A tryptophan, set in a loop just beyond a leucine-rich helix, marked the edge of the binding site on the DUF6968 domain-containing protein from Niastella. That helix and a neighboring loop offered a mixture of hydrophobic side chains and polar groups to a 69-residue minibinder. All structures described here were modeled, and the effects on binding were estimated from them without any experimental test.

Target sequence: MRTYIAERTLYLKNADEEVKEVNLGIGQPYYREEGNWACPIQLIGLFENLSDVPGEDSFQALMLAQNLARTLLNALVEKGWSVYCFEDKEVDVDTLFKVGI

Starting binder sequence: MSLKEQLEELKEAYKEYPGSNEFWELVPEIGLSDDFKEYKDEYIKEIKEIIDDSDLIKDVLQIWEFFLQ

The two are predicted to dock like this:
């Protein structure tokens, strides 16, 4: 059972106007016996079996995991999907992952 | 970009750092391409020769299969 440190629900509409509820989750990075770190990631509703994302340290594993989610969502947009953070509010994927300073 | 060029870029990204941002950007780019739709069996064969991490292979194939729909 995975413990997620950050989650949100997204609503994805495909080219046929069908809506999918997708749970985006980032888990706690952990040290592996192989000598590196890994960060759990989920996009339940799209890809059910994504492997934990490896990194050289906990920070890198976390950053690569969230970037994988961003990259896959952007590819869906290129295929014609739309992403909503609420059922009625479409968002730009990169803005969703943007870190304001 | 041709099949050979795409796979060579993927191989170089894998060698540099498996699972890097560059690697993961190439995966869906390939999966969305017209060449992949036409020559998918060749891409699948070649990716298994490029990548020796079974978890990465599984993830790549899952993503490519999704975009074939």
């Amino acid at each position: 059972m995975r413990t997620y440190i950050a989650e949100r629900t997204l609503y994805l509409k495909n080219a046929d106007e069908e809506v999918k509820e997708v749970n985006l989750g980032i888990g706690q990075p952990y040290y592996r016996e192989e000598g590196n770190w890994a960060c759990p990631i989920q996009l339940i509703g799209l890809f059910e079996n994504l492997s934990d994302v490896p990194g050289e340290d906990s920070f890198q594993a976390l950053m690569l995991a969230q970037n994988l989610a961003r990259t896959l969502l952007n590819a869906l947009v290129e295929k014609g999907w739309s992403v909503y953070c609420f059922e009625d509010k479409e968002v730009d994927v990169d803005t969703l992952f943007k870190v304001g300073i | 970009m041709s099949l050979k060029e795409q796979l060579e870029e993927l191989k170089e990204a894998y060698k540099e750092y498996p699972g890097s941002n560059e690697f993961w950007e190439l995966v869906p780019e390939i999966g969305l391409s017209d060449d992949f739709k036409e020559y998918k069996d060749e891409y699948i064969k070649e990716i298994k020769e490029i990548i020796d991490d079974s978890d990465l292979i599984k993830d790549v194939l899952q993503i490519w299969e999704f975009f074939l729909q």

At the outset, the binder's F66 lay against the tryptophan, W81, and against target L46, F47 and L76. Binder helix 4, which carried F66, also formed hydrogen bonds along the target loop from E48 to S51, while binder helix 2 followed the target helix from N67 to K79. Each candidate was made from, and compared with, the best design up to that point, called the working design.

## Candidate 1: D59N

D59N, in binder helix 4, was predicted to strengthen binding. The aspartate had hydrogen-bonded to both the side chain and the backbone of target S51. Asparagine kept the backbone bond and rested against L50 as well as S51, suggesting that a neutral group suited this partly hydrophobic spot. Elsewhere, binder D53 and D55 gained salt bridges to target R32, while binder Y17 and L32 lost some packing. The mutation was carried forward.

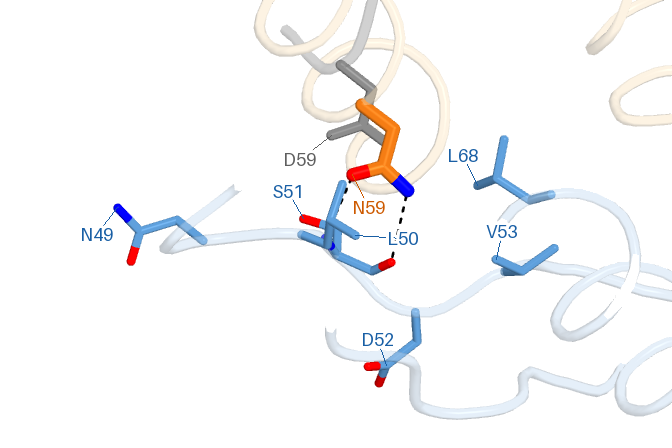
D59N beside target L50, S51 and L68, with the old side chain in gray, the new one in orange and target residues in blue. These views use one predicted model apiece and draw its polar contacts as dashes; the text follows the consensus of the predictions, so the two can differ.

## Candidate 2: I63M

With I63M, predicted binding was much weaker, and isoleucine stayed. Either side chain reached from helix 4 to target L72. Binder F66 gained contact with target W81, but binder Q62 lost its packing against target N49 and L50. A flexible methionine may have supported the helix less well than the branched isoleucine.

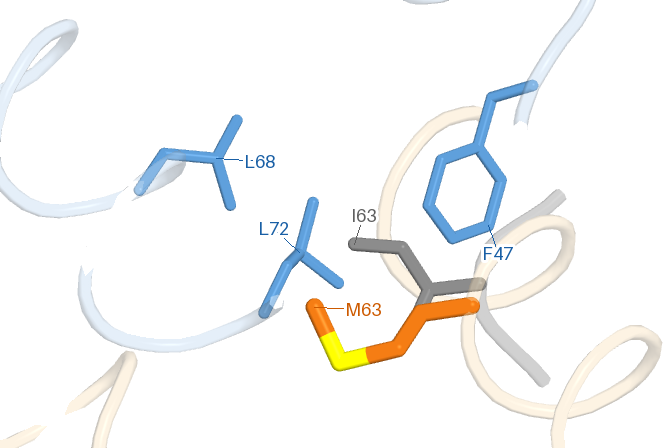
I63M with target F47, L68 and L72.

## Candidate 3: L32F

The L32F candidate was predicted to bind more weakly and was set aside. In helix 2, phenylalanine met target K79 just as leucine had. Binder Y17 regained contact with target L64, but binder F67 lost its own with K79. The larger ring thus found no new partner and possibly interfered with a neighbor.

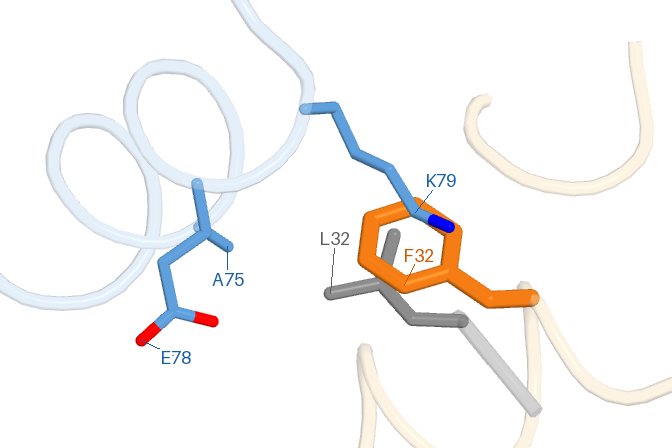
L32F near target A75, E78 and K79.

## Candidate 4: F67Y

F67Y was predicted to weaken binding greatly and was rejected. The phenylalanine, near the end of helix 4, had nestled against target A75, L76 and K79. The tyrosine variant could not be placed reliably, so its contacts were unknown. One plausible cause was the cost of forcing a hydroxyl group into close, largely nonpolar surroundings.

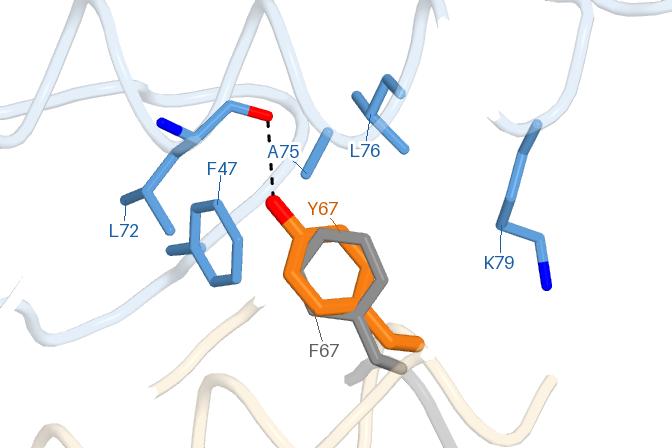
F67Y with target L72, A75, L76 and K79.

## Candidate 5: S20M

S20M, in the binder loop before helix 2, gave weaker predicted binding. Serine had only grazed target L64, whereas methionine packed against it. Such added hydrophobic contact is often favorable, so the contacts did not explain the result. Serine was retained.

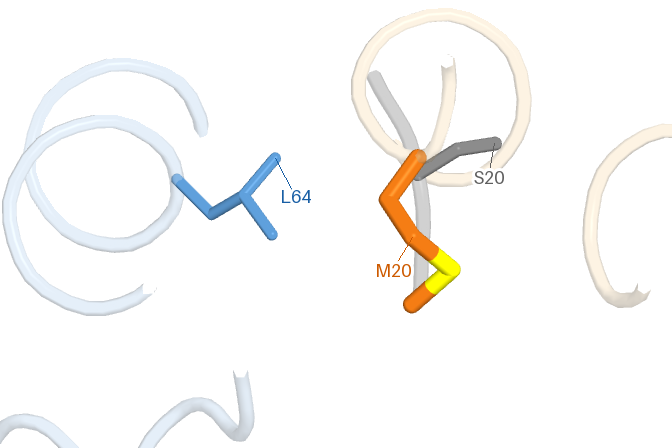
S20M beside target L64.

## Candidate 6: Q62I

The candidate bearing Q62I was predicted to bind more tightly and became the working design. From helix 4, glutamine had touched target F47, N49 and L50 and hydrogen-bonded to the N49 backbone. Isoleucine kept only the two hydrophobic partners, F47 and L50, which probably suited a nonpolar side chain. Nearby, binder D55 gained a hydrogen bond to target S51 and contact with P54, and binder K58 settled against S51.

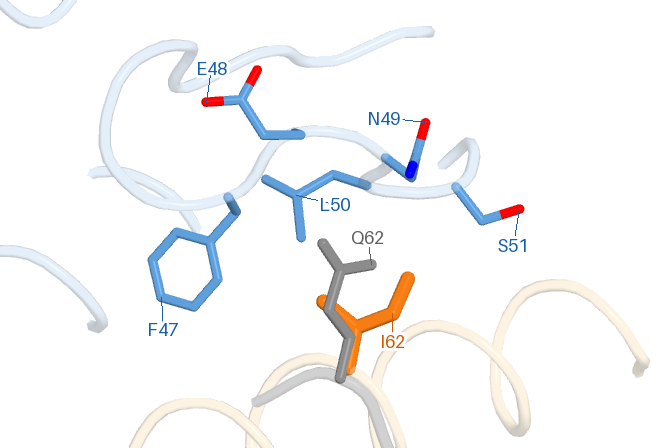
Q62I along the target loop from F47 to S51.

## Candidate 7: L56I

Predicted binding was stronger with L56I, which was adopted. Both isomers lay against target P54 from the start of helix 4, and the differences appeared elsewhere: binder P28, L32 and I62 gained contacts with target T71, A75 and N49, respectively. Moving the side chain's branch closer to the backbone may have subtly reseated the binder.

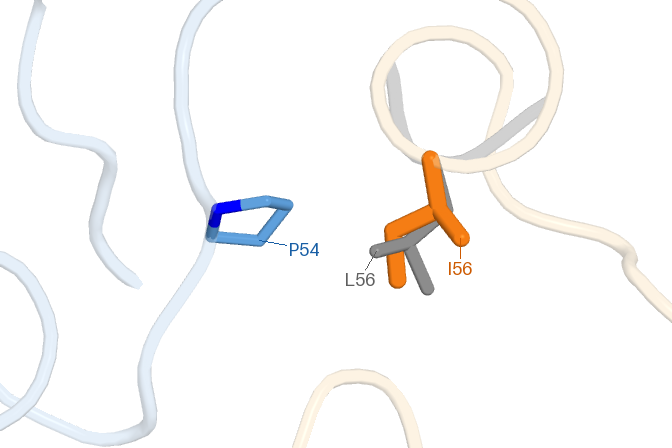
L56I beside target P54.

## Candidate 8: P28A

P28A made predicted binding much weaker and was discarded. The proline ring in helix 2 had rested on target T71 and A75, which alanine scarcely reached. In helix 4, D55 lost its hydrogen bond to target S51 and its contact with P54, and binder I62 parted from target N49. Although alanine usually favors helices, proline here appeared to supply useful packing surface and perhaps the local shape of the helix.

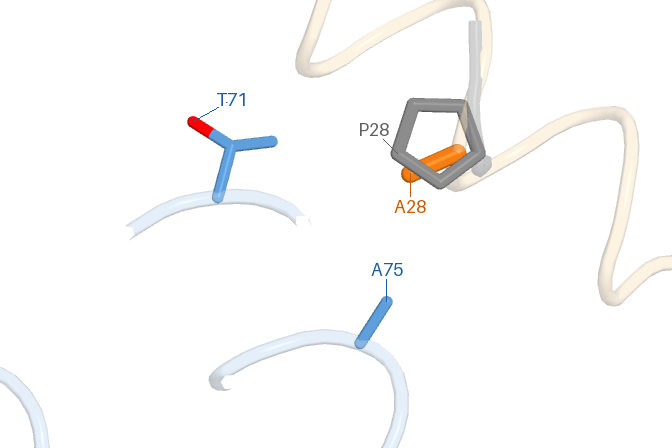
P28A with target T71 and A75.

## Candidate 9: D53N

D53N, in the loop leading into helix 4, was predicted to weaken binding. Aspartate had formed a salt bridge with target R32, while the neutral asparagine merely brushed P54. Contacts along the target loop were rearranged, and binder K37 came close to the like charge of target K79. Since the two side chains were similar in size, the missing charge was the likely cause. Aspartate remained.

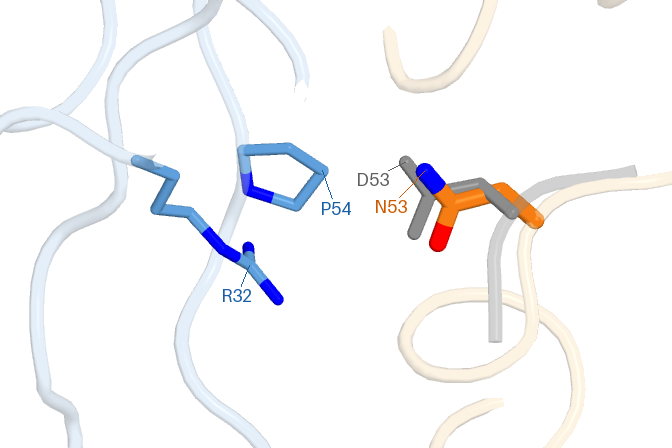
D53N near target R32 and P54.

## Candidate 10: D55T

With D55T, the binder was predicted to bind more weakly, and the mutation was dropped. This helix 4 aspartate had made a salt bridge to target R32 and a hydrogen bond to S51. Threonine still packed against S51 and P54 and added target D52, but its only hydrogen bond was to R32. A neutral hydroxyl seemed a poor substitute for a carboxylate serving both partners.

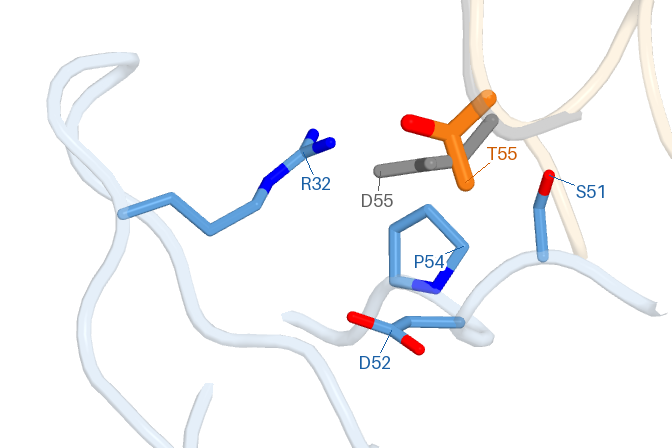
D55T among target R32, S51, D52 and P54.

## Candidate 11: E25Q

E25Q left predicted binding about the same and was not adopted. Glutamate in helix 2 had paired with target R70, whereas glutamine made only glancing contact with T71. The salt bridge apparently contributed little, as can happen when water competes effectively for both charges.

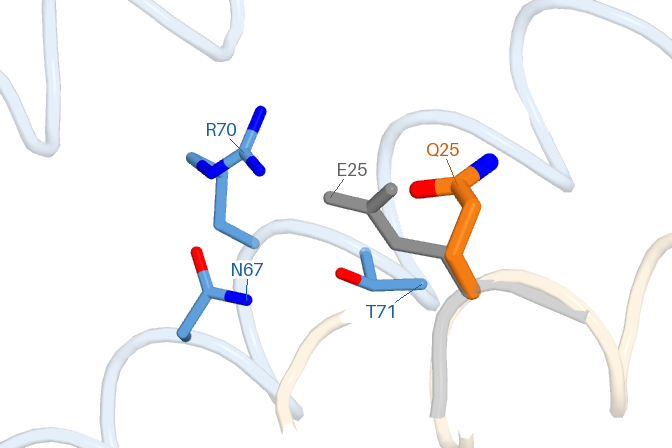
E25Q near target N67, R70 and T71.

## Candidate 12: K58S

Predicted binding was essentially unchanged by K58S, so lysine stayed. It had leaned from helix 4 onto target S51, which the short serine hardly reached. The hydrogen bond from binder D55 to S51 and the contact of binder I62 with target N49 also disappeared, suggesting that none of these interactions was decisive.

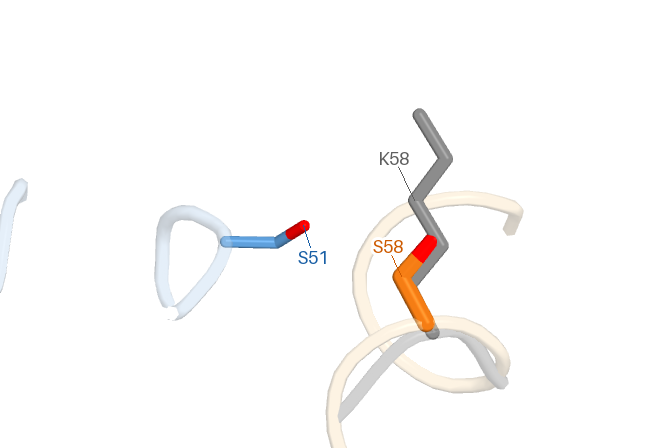
K58S beside target S51.

## Candidate 13: E25S

The E25S candidate was predicted to bind about as tightly as the working design, which stood. Serine gave up the salt bridge to target R70 and only skimmed T71. Together with the glutamine result, this implied that neither charge nor length mattered much at this helix 2 position.

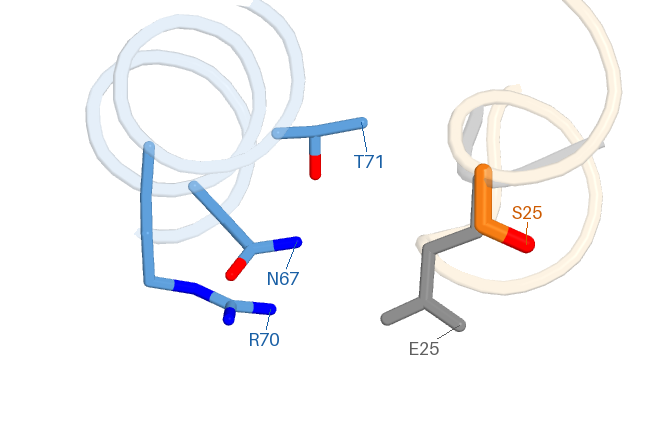
E25S with target N67, R70 and T71.

## Candidate 14: N59H

N59H led to much weaker predicted binding and was rejected. Asparagine had fitted against target L50 and S51 while bonding to the S51 backbone. No trustworthy arrangement emerged for the histidine variant. Its ring may have been too bulky for the space between helix 4 and the target loop.

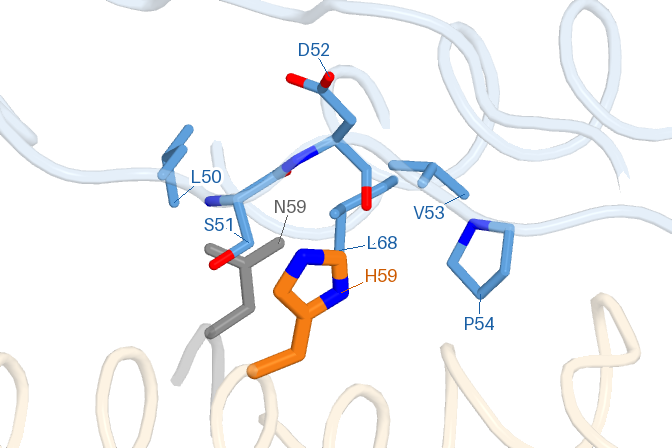
N59H with target L50, S51, V53 and L68.

## Candidate 15: K58R

K58R had no appreciable effect on predicted binding and was not kept. Arginine preserved the positive charge and lay against target S51 as lysine had. Because serine had also been tolerated, this helix 4 position appeared to demand little of its side chain.

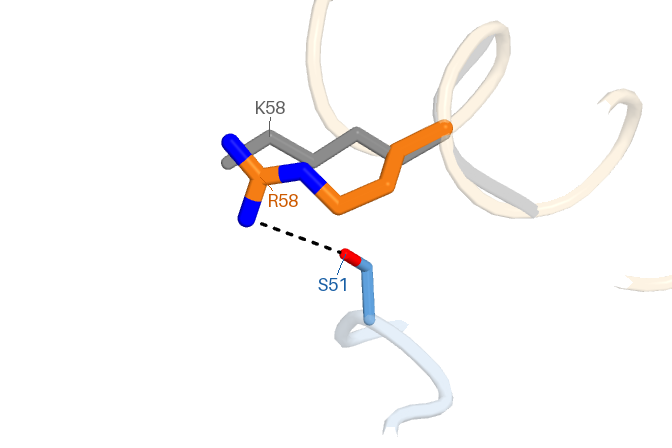
K58R beside target S51.

## Candidate 16: D53Q

For D53Q, predicted binding was weaker, and aspartate was retained. The loop residue lost its salt bridge to target R32, leaving glutamine in marginal contact with target N36 and P54. Binder D55 and K58 also lost contacts around target S51 and P54. Amides of two lengths had now fared alike, reinforcing the inference that the negative charge mattered.

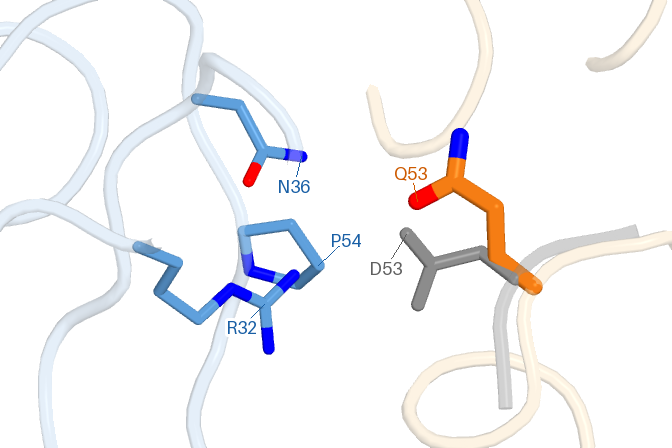
D53Q near target R32, N36 and P54.

## Candidate 17: I63M

I63M, made this time in a helix 4 containing I56 and I62, was predicted to weaken binding and was set aside. Methionine kept isoleucine's contact with target L72 and extended to L68. However, binder F67 shifted toward target L72 and away from L76 and K79. In both backgrounds, methionine seemed to unsettle a neighbor's packing.

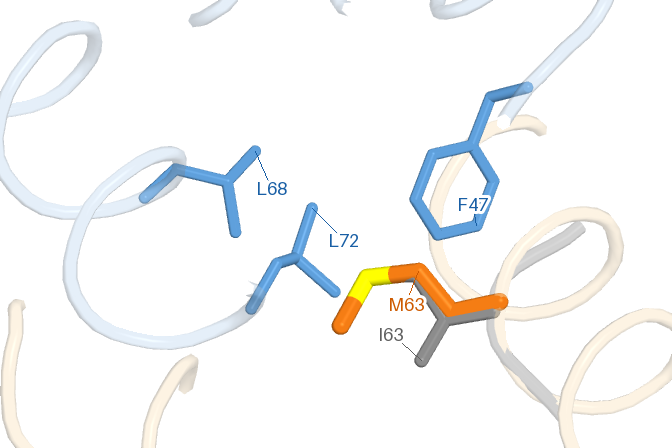
I63M among target F47, L68 and L72.

## Candidate 18: N59Q

The N59Q candidate was predicted to bind far more weakly and was discarded. Glutamine preserved the contacts with target L50 and S51, including the backbone hydrogen bond, and also reached L68. Yet binder D53 lost its salt bridge to target R32, and binder D55 came away from S51. The extra methylene probably displaced the start of helix 4, consistent with the size limit suggested by histidine.

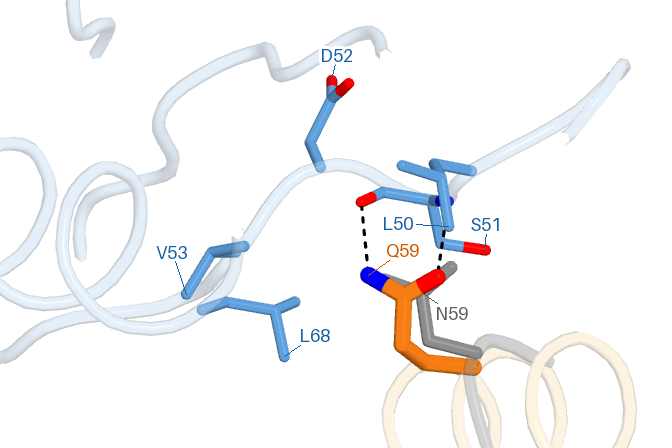
N59Q with target L50, S51 and L68.

## Candidate 19: G31A

With G31A, predicted binding stayed about level. Neither glycine nor alanine made lasting contact with the target from this place in helix 2, although the adjacent L32 lost touch with target A75. Glycine was left in place.

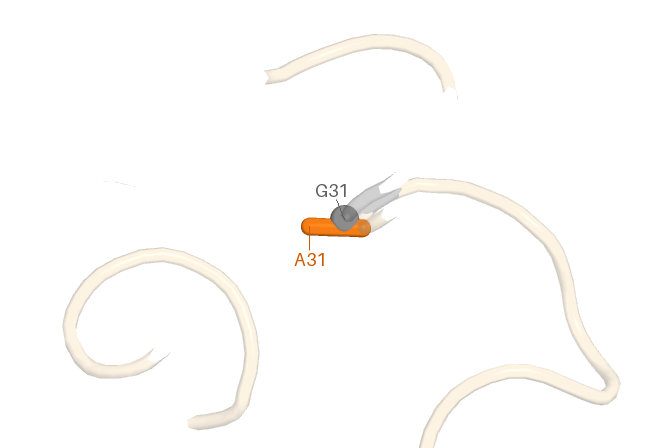
G31A, with no target residue near enough to be drawn.

## The design and its site

The best design overall was candidate 7, which combined D59N, Q62I and L56I. Its predicted binding was much stronger than that of the starting binder, and its interface was modeled with confidence.

Final binder sequence: MSLKEQLEELKEAYKEYPGSNEFWELVPEIGLSDDFKEYKDEYIKEIKEIIDDSDIIKNVLIIWEFFLQ

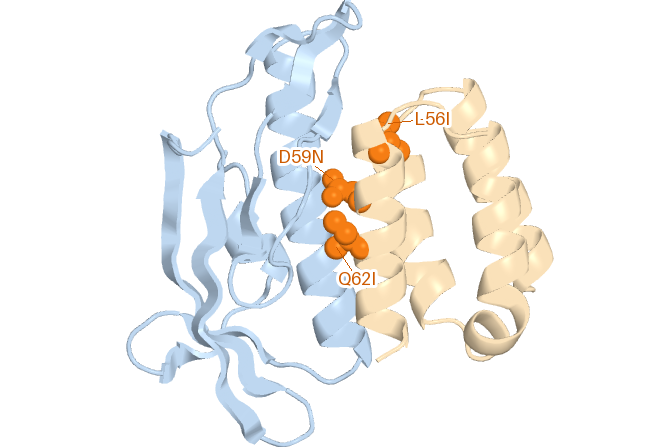
The whole final complex, with the target in pale blue, the binder in pale orange and the side chains that differ from the start as orange spheres.

The predictions favored a closely fitted hydrophobic face on binder helix 4: isoleucines at 56, 62 and 63 against target P54, L50 and L72, respectively, and phenylalanine at 67 against A75, L76 and K79. On helix 2, they favored proline at 28 and leucine at 32. Binder F66 remained beside target W81, and binder N21 and W24 met target N67 and L68, but these positions were never varied.

Among polar groups, the predictions favored a compact, neutral asparagine at binder position 59, bonded to the target's S51 backbone, and aspartates at 53 and 55, paired with target R32. Binder positions 25, 31 and 58 tolerated the replacements tried. The changes to avoid, on this computed evidence, were removing either charge facing R32, trimming P28 to alanine, and introducing the longer or bulkier side chains tried at binder positions 20, 32, 59, 63 and 67, even where they reached an additional target residue.